# Fitting an antibody to a charged and hydrophobic site

A surface that mixes exposed hydrophobic side chains with charges of both signs poses a chemical problem: a binder must cover the greasy parts without burying a charge that has no partner. The target here, a thiol:disulfide interchange protein from Turicimonas, presented such a surface across its loops and helices.

Target sequence, possibly a single domain: MFIFNETQWPLEDAIKIVKGNGSAKIAVFEDPNCRFYQRYDRETLSKINNVTIYVFLVPFLSEDSMVKACSIWNSVDRAKAFNAWMVEGVEPTANPTERAEMVMKRNIDLMERVGIQSVPATFVADGRGPFGGMHASSLMHKMIHL

Starting antibody Fv: VH: QVQLQESGPGLVKPSETLSLTCTVSGFSINIDALHWVRQAPGKGLEWLGVIFPDGTTTYNTPFTSRLTISVDTSKNQFSLKLSSVTAADTAVYYCARGLPFRIKHWGQGTLVTVSS VL: EIVLTQSPDFQSVTPKEKVTITCRASQSVRSDLHWYQQKPDQSPKLLIKHASTLESGIPSRFSGSGSGTDFTLTINSLEAEDAATYYCQQFRKFRLTFGQGTKLEIK

Structure prediction before any mutation:
């Protein structure tokens, strides 16, 4: 089991999204070209609050996934660029760099180490996961009962 | 456990199309890239190409005009077609899976001989 | 295209000796290089990832080092089961390439 909140995870390699007071913490692994993110957002993530979401971009679906991930990572406001692309289809515009590619390759290695076989995948702060799609009430329960 | 099994004819005539199928059992392929690699008798490994989980492909440069890799996710199968073969295409052909940049699981390989 | 050149092509080795295999890239691949082992009549197996990280289940006598264009695979105390062909593989881009291989045989 991989402990999320015990500093085993490189949170500096994630996009940080704070909702409400941000007191609960989850990690979400996601490819920029995943077609299921809008549904996951609509059915689960939009219905939880008081959470910090650490999004680890994992560009494995295509070569374009790496381009998108690096562009989002290099954006001034990473969370805004991520949501604009994933929800609204607004192309990220920052140039990809080798440093951003290194982050993405580290994130893919982390995805493999924690046993993820599909995205989006969610872990709660005590390292339980990966969880796929679930109702918001189930995720809220897991977030609180650490 | 992941199982990869290559299948197809062991003998192909020159100028024809080499066609192989790889069946992946025991796992969904929704995050894995699928690779074909070959090894001519007594020679080293030669990467042919990859099909990404979204169905797009990247081929090794010498093969871009002759190679097609495709996937049938409903059957957990992916395939190789190599057109206009010559004796130089005689090799053991491996299907493999893993990350787009790191191959982890390999099939046993199947020898394809190109001969009249 | 990134060409990987391994040295030596072939080496006869004695058990318990230290063995060093090199891989040189035609242009920098930073640390984006893996090592694979292929025993006779078997499929290749991943040994070392990202130049220096040992794959799970691989004995600690194997190690990797290097970055940029020059990389080394080391077997610190060779065992008979290590007789195999070893390949480096770059992944700087998604068009992967392998080195030509280094064959180790037991004397």

Numbering runs sequentially along each chain, not by an antibody scheme. All structures, and all verdicts on whether binding rose, fell or held, were computed rather than measured. Each round mutated the best design so far, called the parent.

## The F60 loop and neighboring helices

Round 1 combined heavy-chain D54→W/R102→K/K104→N with light-chain F94→Y and scored far below the parent. Heavy-chain R102 had formed salt bridges with target D109 and E112, and heavy-chain K104 with E112. The variant could not be placed reliably. Weaker charge pairing may have contributed, as may a bulky tryptophan where aspartate had fitted against target L61 and S62.

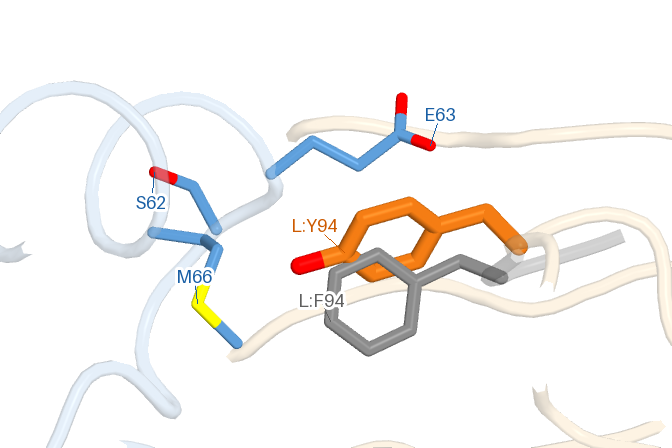
Light-chain F94→Y is overlaid on the parent's pose near target S62, E63 and M66, with the old side chain gray, the new one orange and target residues blue. Each close-up shows one of several predicted models, with close polar atoms joined by dashes; the text follows the consensus of the predictions, so the two can differ.

In round 2, heavy-chain T58→V with light-chain F94→Y came out far behind in the prediction. Valine resembles threonine in shape but lacks its hydroxyl, so it probably forfeited the hydrogen bond to target E63. Tyrosine added a polar group to a ring that had rested on target E63 and M66. Without a dependable structure, neither explanation could be checked.

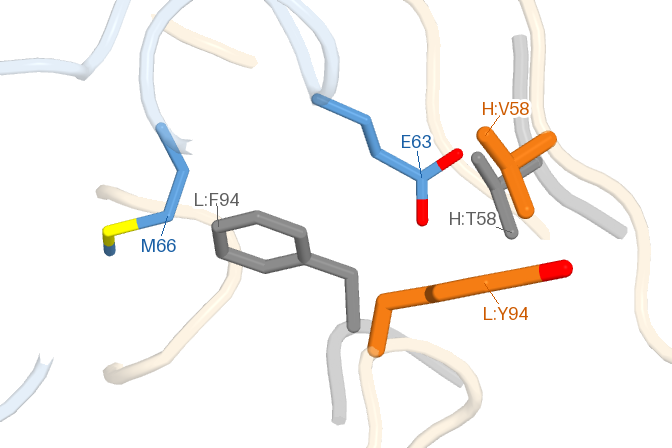
Light-chain F94→Y and heavy-chain T58→V are overlaid on the parent's pose beside target E63 and M66.

Round 3, heavy-chain F52→R/D54→F/P100→R with light-chain F94→H, also scored far below the parent. The arginines replaced nonpolar residues that had covered the target from F60 to E63. No clear binding arrangement emerged, perhaps because charged groups are costly to bury against target F60 and L61.

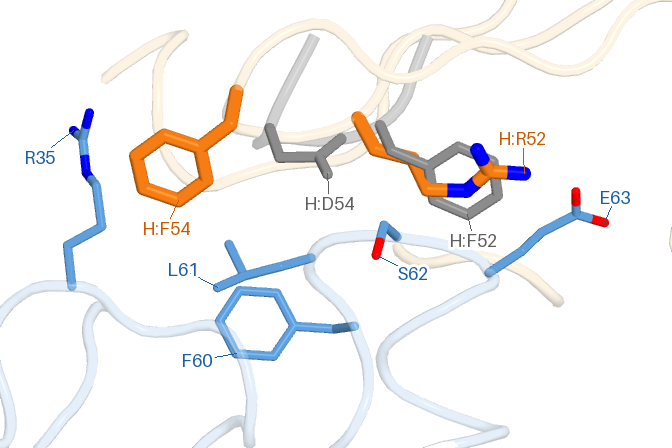
Heavy-chain F52→R/D54→F is superimposed on the parent's pose near target R35 and F60 through E63.

Heavy-chain F52→W/P100→L finished far behind in round 4. Both positions stayed hydrophobic, yet the complex became uncertain. The proline had touched target F60 and may also have held CDR-H3 in shape, but its loss could not be separated from the larger ring's effect.

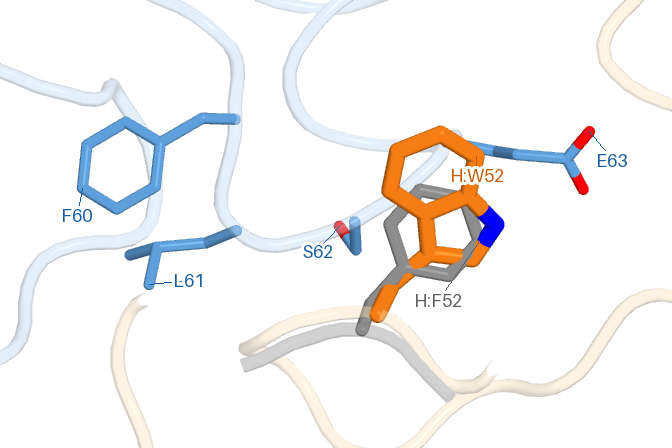
Heavy-chain F52→W is superimposed on the parent's pose beside target F60, L61, S62 and E63.

## Target K105 and the hydrophobic patches

Round 5 paired heavy-chain P53→I with light-chain F91→Q and scored far below the parent. The proline had lain against target F60 and L61, and the phenylalanine against target K105. Altered loop geometry and a lost aromatic surface were plausible causes, although the model gave no trustworthy contacts.

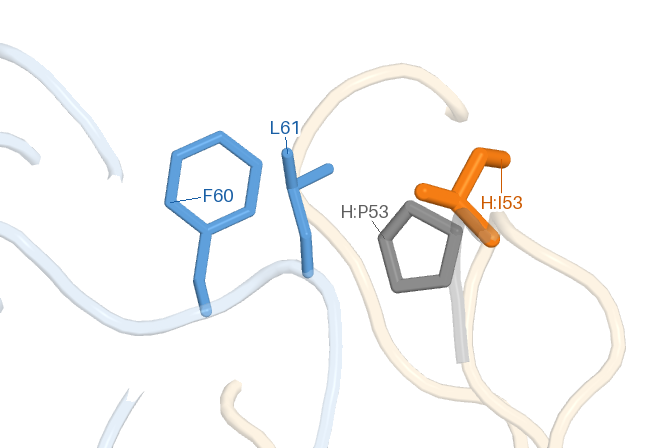
Heavy-chain P53→I is shown with target F60 and L61.

Light-chain D32→N/F91→S, in round 6, came out far behind. Both original residues had met target K105, the aspartate through a salt bridge and the ring through packing. Removing charge and bulk together probably left that lysine poorly accommodated, and the antibody's placement was unresolved.

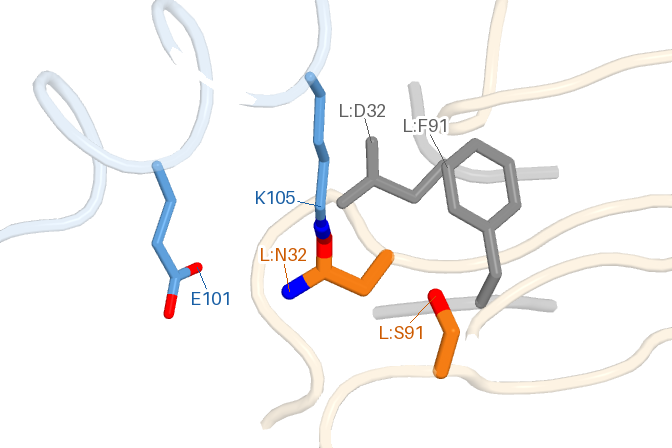
Light-chain D32→N/F91→S is shown with target E101 and K105.

Round 7 introduced heavy-chain N30→D/D54→N/P100→S/F101→I and fell far behind in the prediction. The original residues had touched target S118, L61 and S62, F60, and I108, respectively. With changes so dispersed and no reliable complex, the cause remained open.

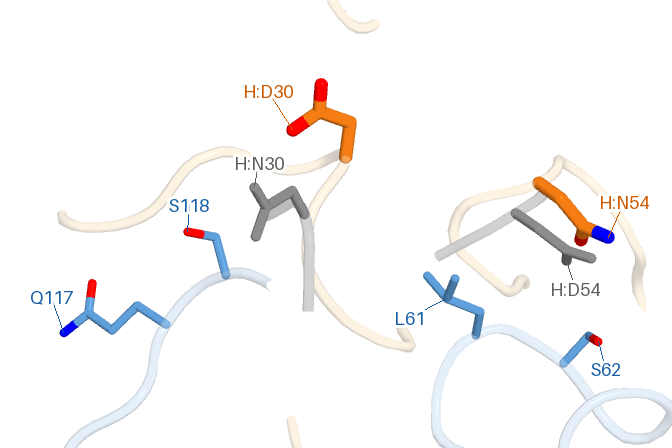
Heavy-chain N30→D/D54→N is overlaid on the parent's pose near target L61, S62, Q117 and S118.

In round 8, heavy-chain T56→L with light-chain F91→Y scored far below the parent. The threonine had only grazed target S62, and tyrosine preserved the ring that had met target K105. These contacts did not explain the result, and the variant had no settled orientation.

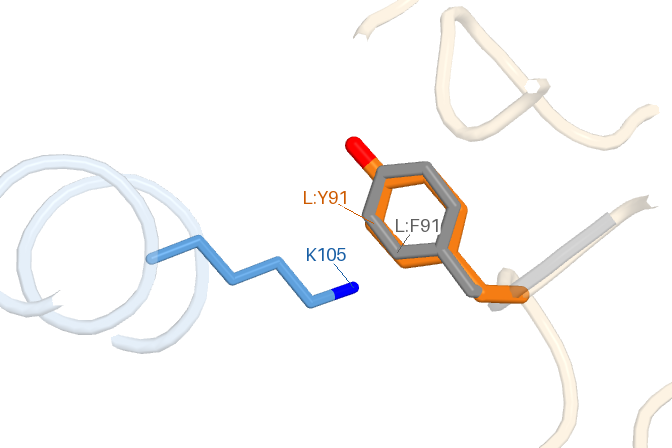
Light-chain F91→Y is overlaid on the parent's pose beside target K105.

Round 9 joined heavy-chain I29→H/F52→W/F101→Y to light-chain F91→Y and came out far ahead, becoming the parent. Heavy-chain H29 reached target Q117, where isoleucine had made no steady contact. Heavy-chain W52 added target F60 to its contacts, and heavy-chain Y101 extended from target I108 to M66 and K105. Light-chain Y91 gained a hydrogen bond from its backbone to target K105, while light-chain F94 lost its packing on target E63 and M66.

Broader aromatic coverage probably helped, but no mutation could take sole credit. Heavy-chain W52 and light-chain Y91 had each appeared in a losing variant, so the accompanying mutations evidently mattered.

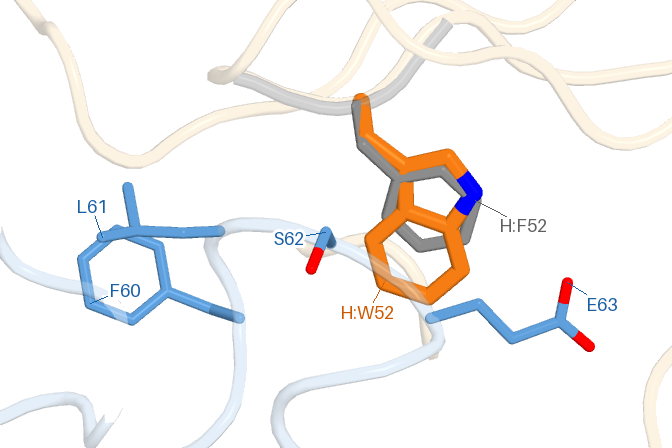
Heavy-chain F52→W is shown against target F60, L61, S62 and E63.

## The glutamates E98 and E112

Round 10, heavy-chain D32→Y with light-chain R30→G, scored above the parent, and both mutations were carried forward. Replacing an aspartate with no steady contact, the tyrosine packed against target E112 and hydrogen-bonded to it. Heavy-chain I31 also gained contact with that glutamate. These gains apparently outweighed losing the arginine's salt bridge to target E98 and its packing on M102.

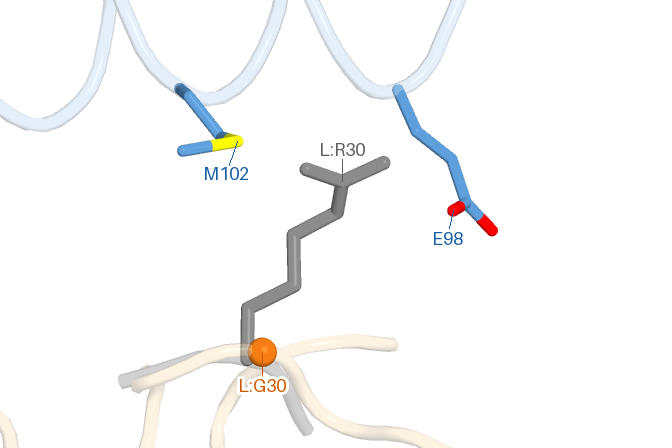
Light-chain R30→G is shown with target E98 and M102.

In round 11, heavy-chain N30→H/Y32→K/P53→W with light-chain R92→E came out far behind. Light-chain R92 had paired with target E98, so reversing its charge probably introduced repulsion. The tyrosine at target E112 and the proline at target F60 and L61 were also removed. The modelled complex was too uncertain to distinguish these effects.

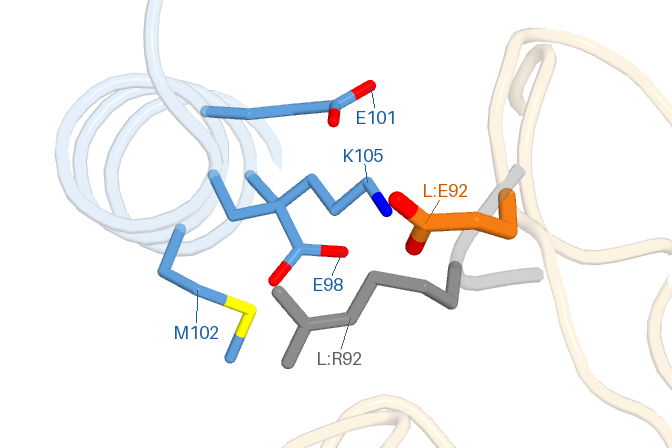
Light-chain R92→E is shown among target E98, E101, M102 and K105.

## Packing around L61 and I108

Round 12 combined heavy-chain D54→G/P100→G/Y101→F with light-chain K93→G and scored far below the parent. Heavy-chain G54 kept the backbone hydrogen bond to target L61 but lost the packing on L61 and S62. Heavy-chain F101 made no steady contact where tyrosine had spanned target M66, K105 and I108, and heavy-chain W52 lost target F60. The glycines may also have made the loops too flexible.

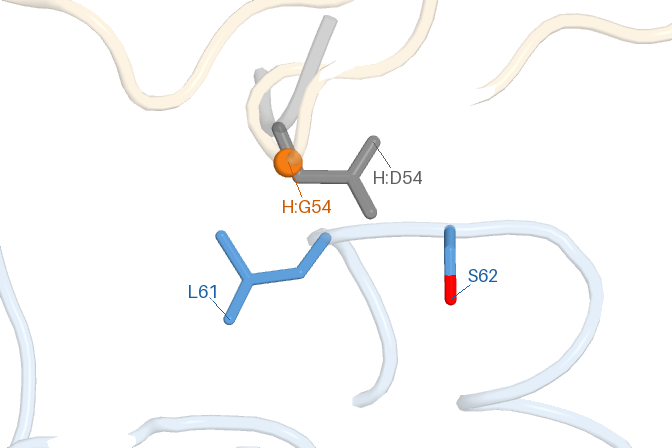
Heavy-chain D54→G is shown beside target L61 and S62.

Heavy-chain H29→L/D54→G/I103→L with light-chain Y91→F came out behind in round 13. The histidine's hydrogen bond to target Q117 disappeared, as did the aspartate's packing and the contacts of heavy-chain I31 and Y32 with target E112. New contacts with target M111, Q117 and S118 apparently did not compensate. Light-chain F91 kept both interactions with target K105, suggesting that they did not require the hydroxyl.

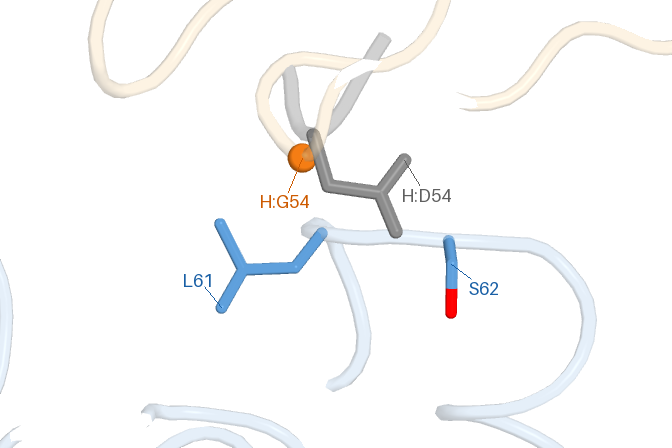
Target L61 and S62 are drawn with heavy-chain D54→G.

Round 14, heavy-chain W52→Y/D54→G, scored below the parent. The smaller ring no longer reached target F60, glycine retained only the backbone hydrogen bond, and heavy-chain P53 lost target L61. Heavy-chain Y101 exchanged packing on target M66 for hydrogen bonds to K105 and D109. Thinner coverage of the target loop was the likeliest cost.

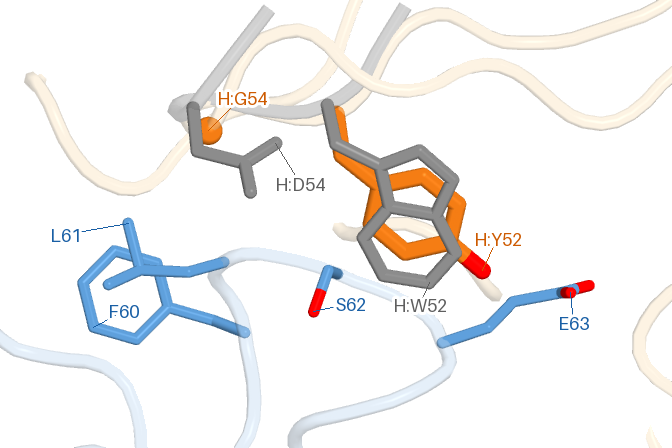
Heavy-chain W52→Y/D54→G is shown with target F60, L61, S62 and E63.

In round 15, heavy-chain F27→Q/L99→I scored about level with the parent and was not kept. Isoleucine covered target I108 and E112 as leucine had. The phenylalanine's glancing contact with target Q117 vanished, while heavy-chain N30 gained a backbone hydrogen bond there.

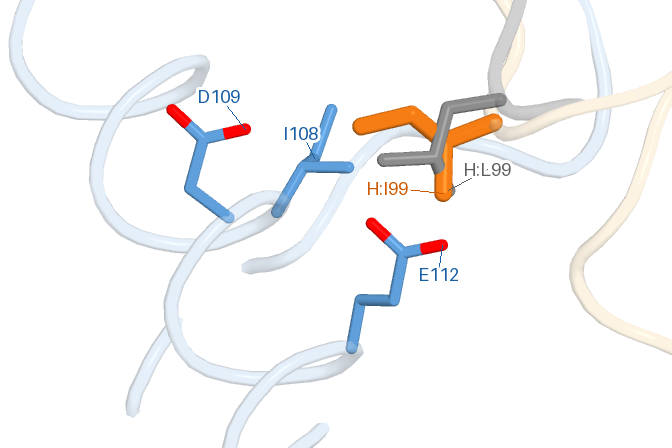
Heavy-chain L99→I is shown with target I108, D109 and E112.

## The whole interface

The best design came from round 10 and scored far above the start. It carried heavy-chain I29→H/D32→Y/F52→W/F101→Y and light-chain R30→G/F91→Y, and its interface was predicted with confidence.

Final sequence: VH: QVQLQESGPGLVKPSETLSLTCTVSGFSHNIYALHWVRQAPGKGLEWLGVIWPDGTTTYNTPFTSRLTISVDTSKNQFSLKLSSVTAADTAVYYCARGLPYRIKHWGQGTLVTVSS VL: EIVLTQSPDFQSVTPKEKVTITCRASQSVGSDLHWYQQKPDQSPKLLIKHASTLESGIPSRFSGSGSGTDFTLTINSLEAEDAATYYCQQYRKFRLTFGQGTKLEIK

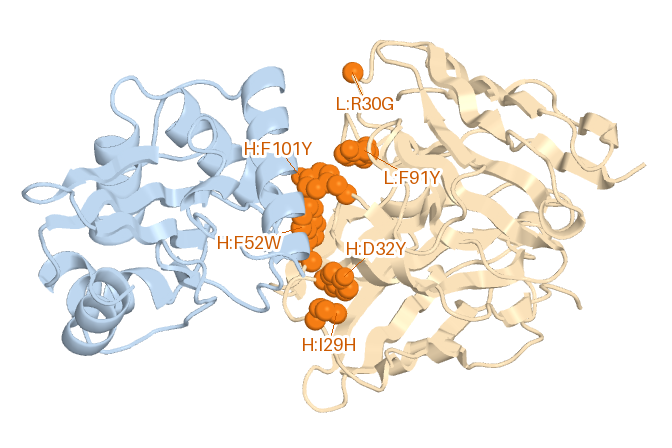
The final complex is shown with the target pale blue, the binder pale orange and side chains that differ from the start as orange spheres.

The predictions favored broad aromatic coverage of this target. Heavy-chain W52, P53 and D54 fitted the target loop around F60 and L61, while heavy-chain Y101 spanned target M66, K105 and I108. Either leucine or isoleucine suited heavy-chain position 99, and an aromatic ring at light-chain position 91 lay against target K105.

They also favored matched polar partners: heavy-chain H29 for target Q117, heavy-chain Y32 for E112, heavy-chain T58 for E63, and heavy-chain R102 for D109 and E112. Light-chain D32 and R92 supplied opposite charges for target K105 and E98, whereas the salt bridge from light-chain R30 appeared dispensable.

Because mutations always came in groups, the cautions remain inferences. The predictions argued against removing or reversing the retained charge pairs, placing arginine against the hydrophobic loop, replacing the prolines at heavy-chain positions 53 and 100, and trimming heavy-chain D54 to glycine.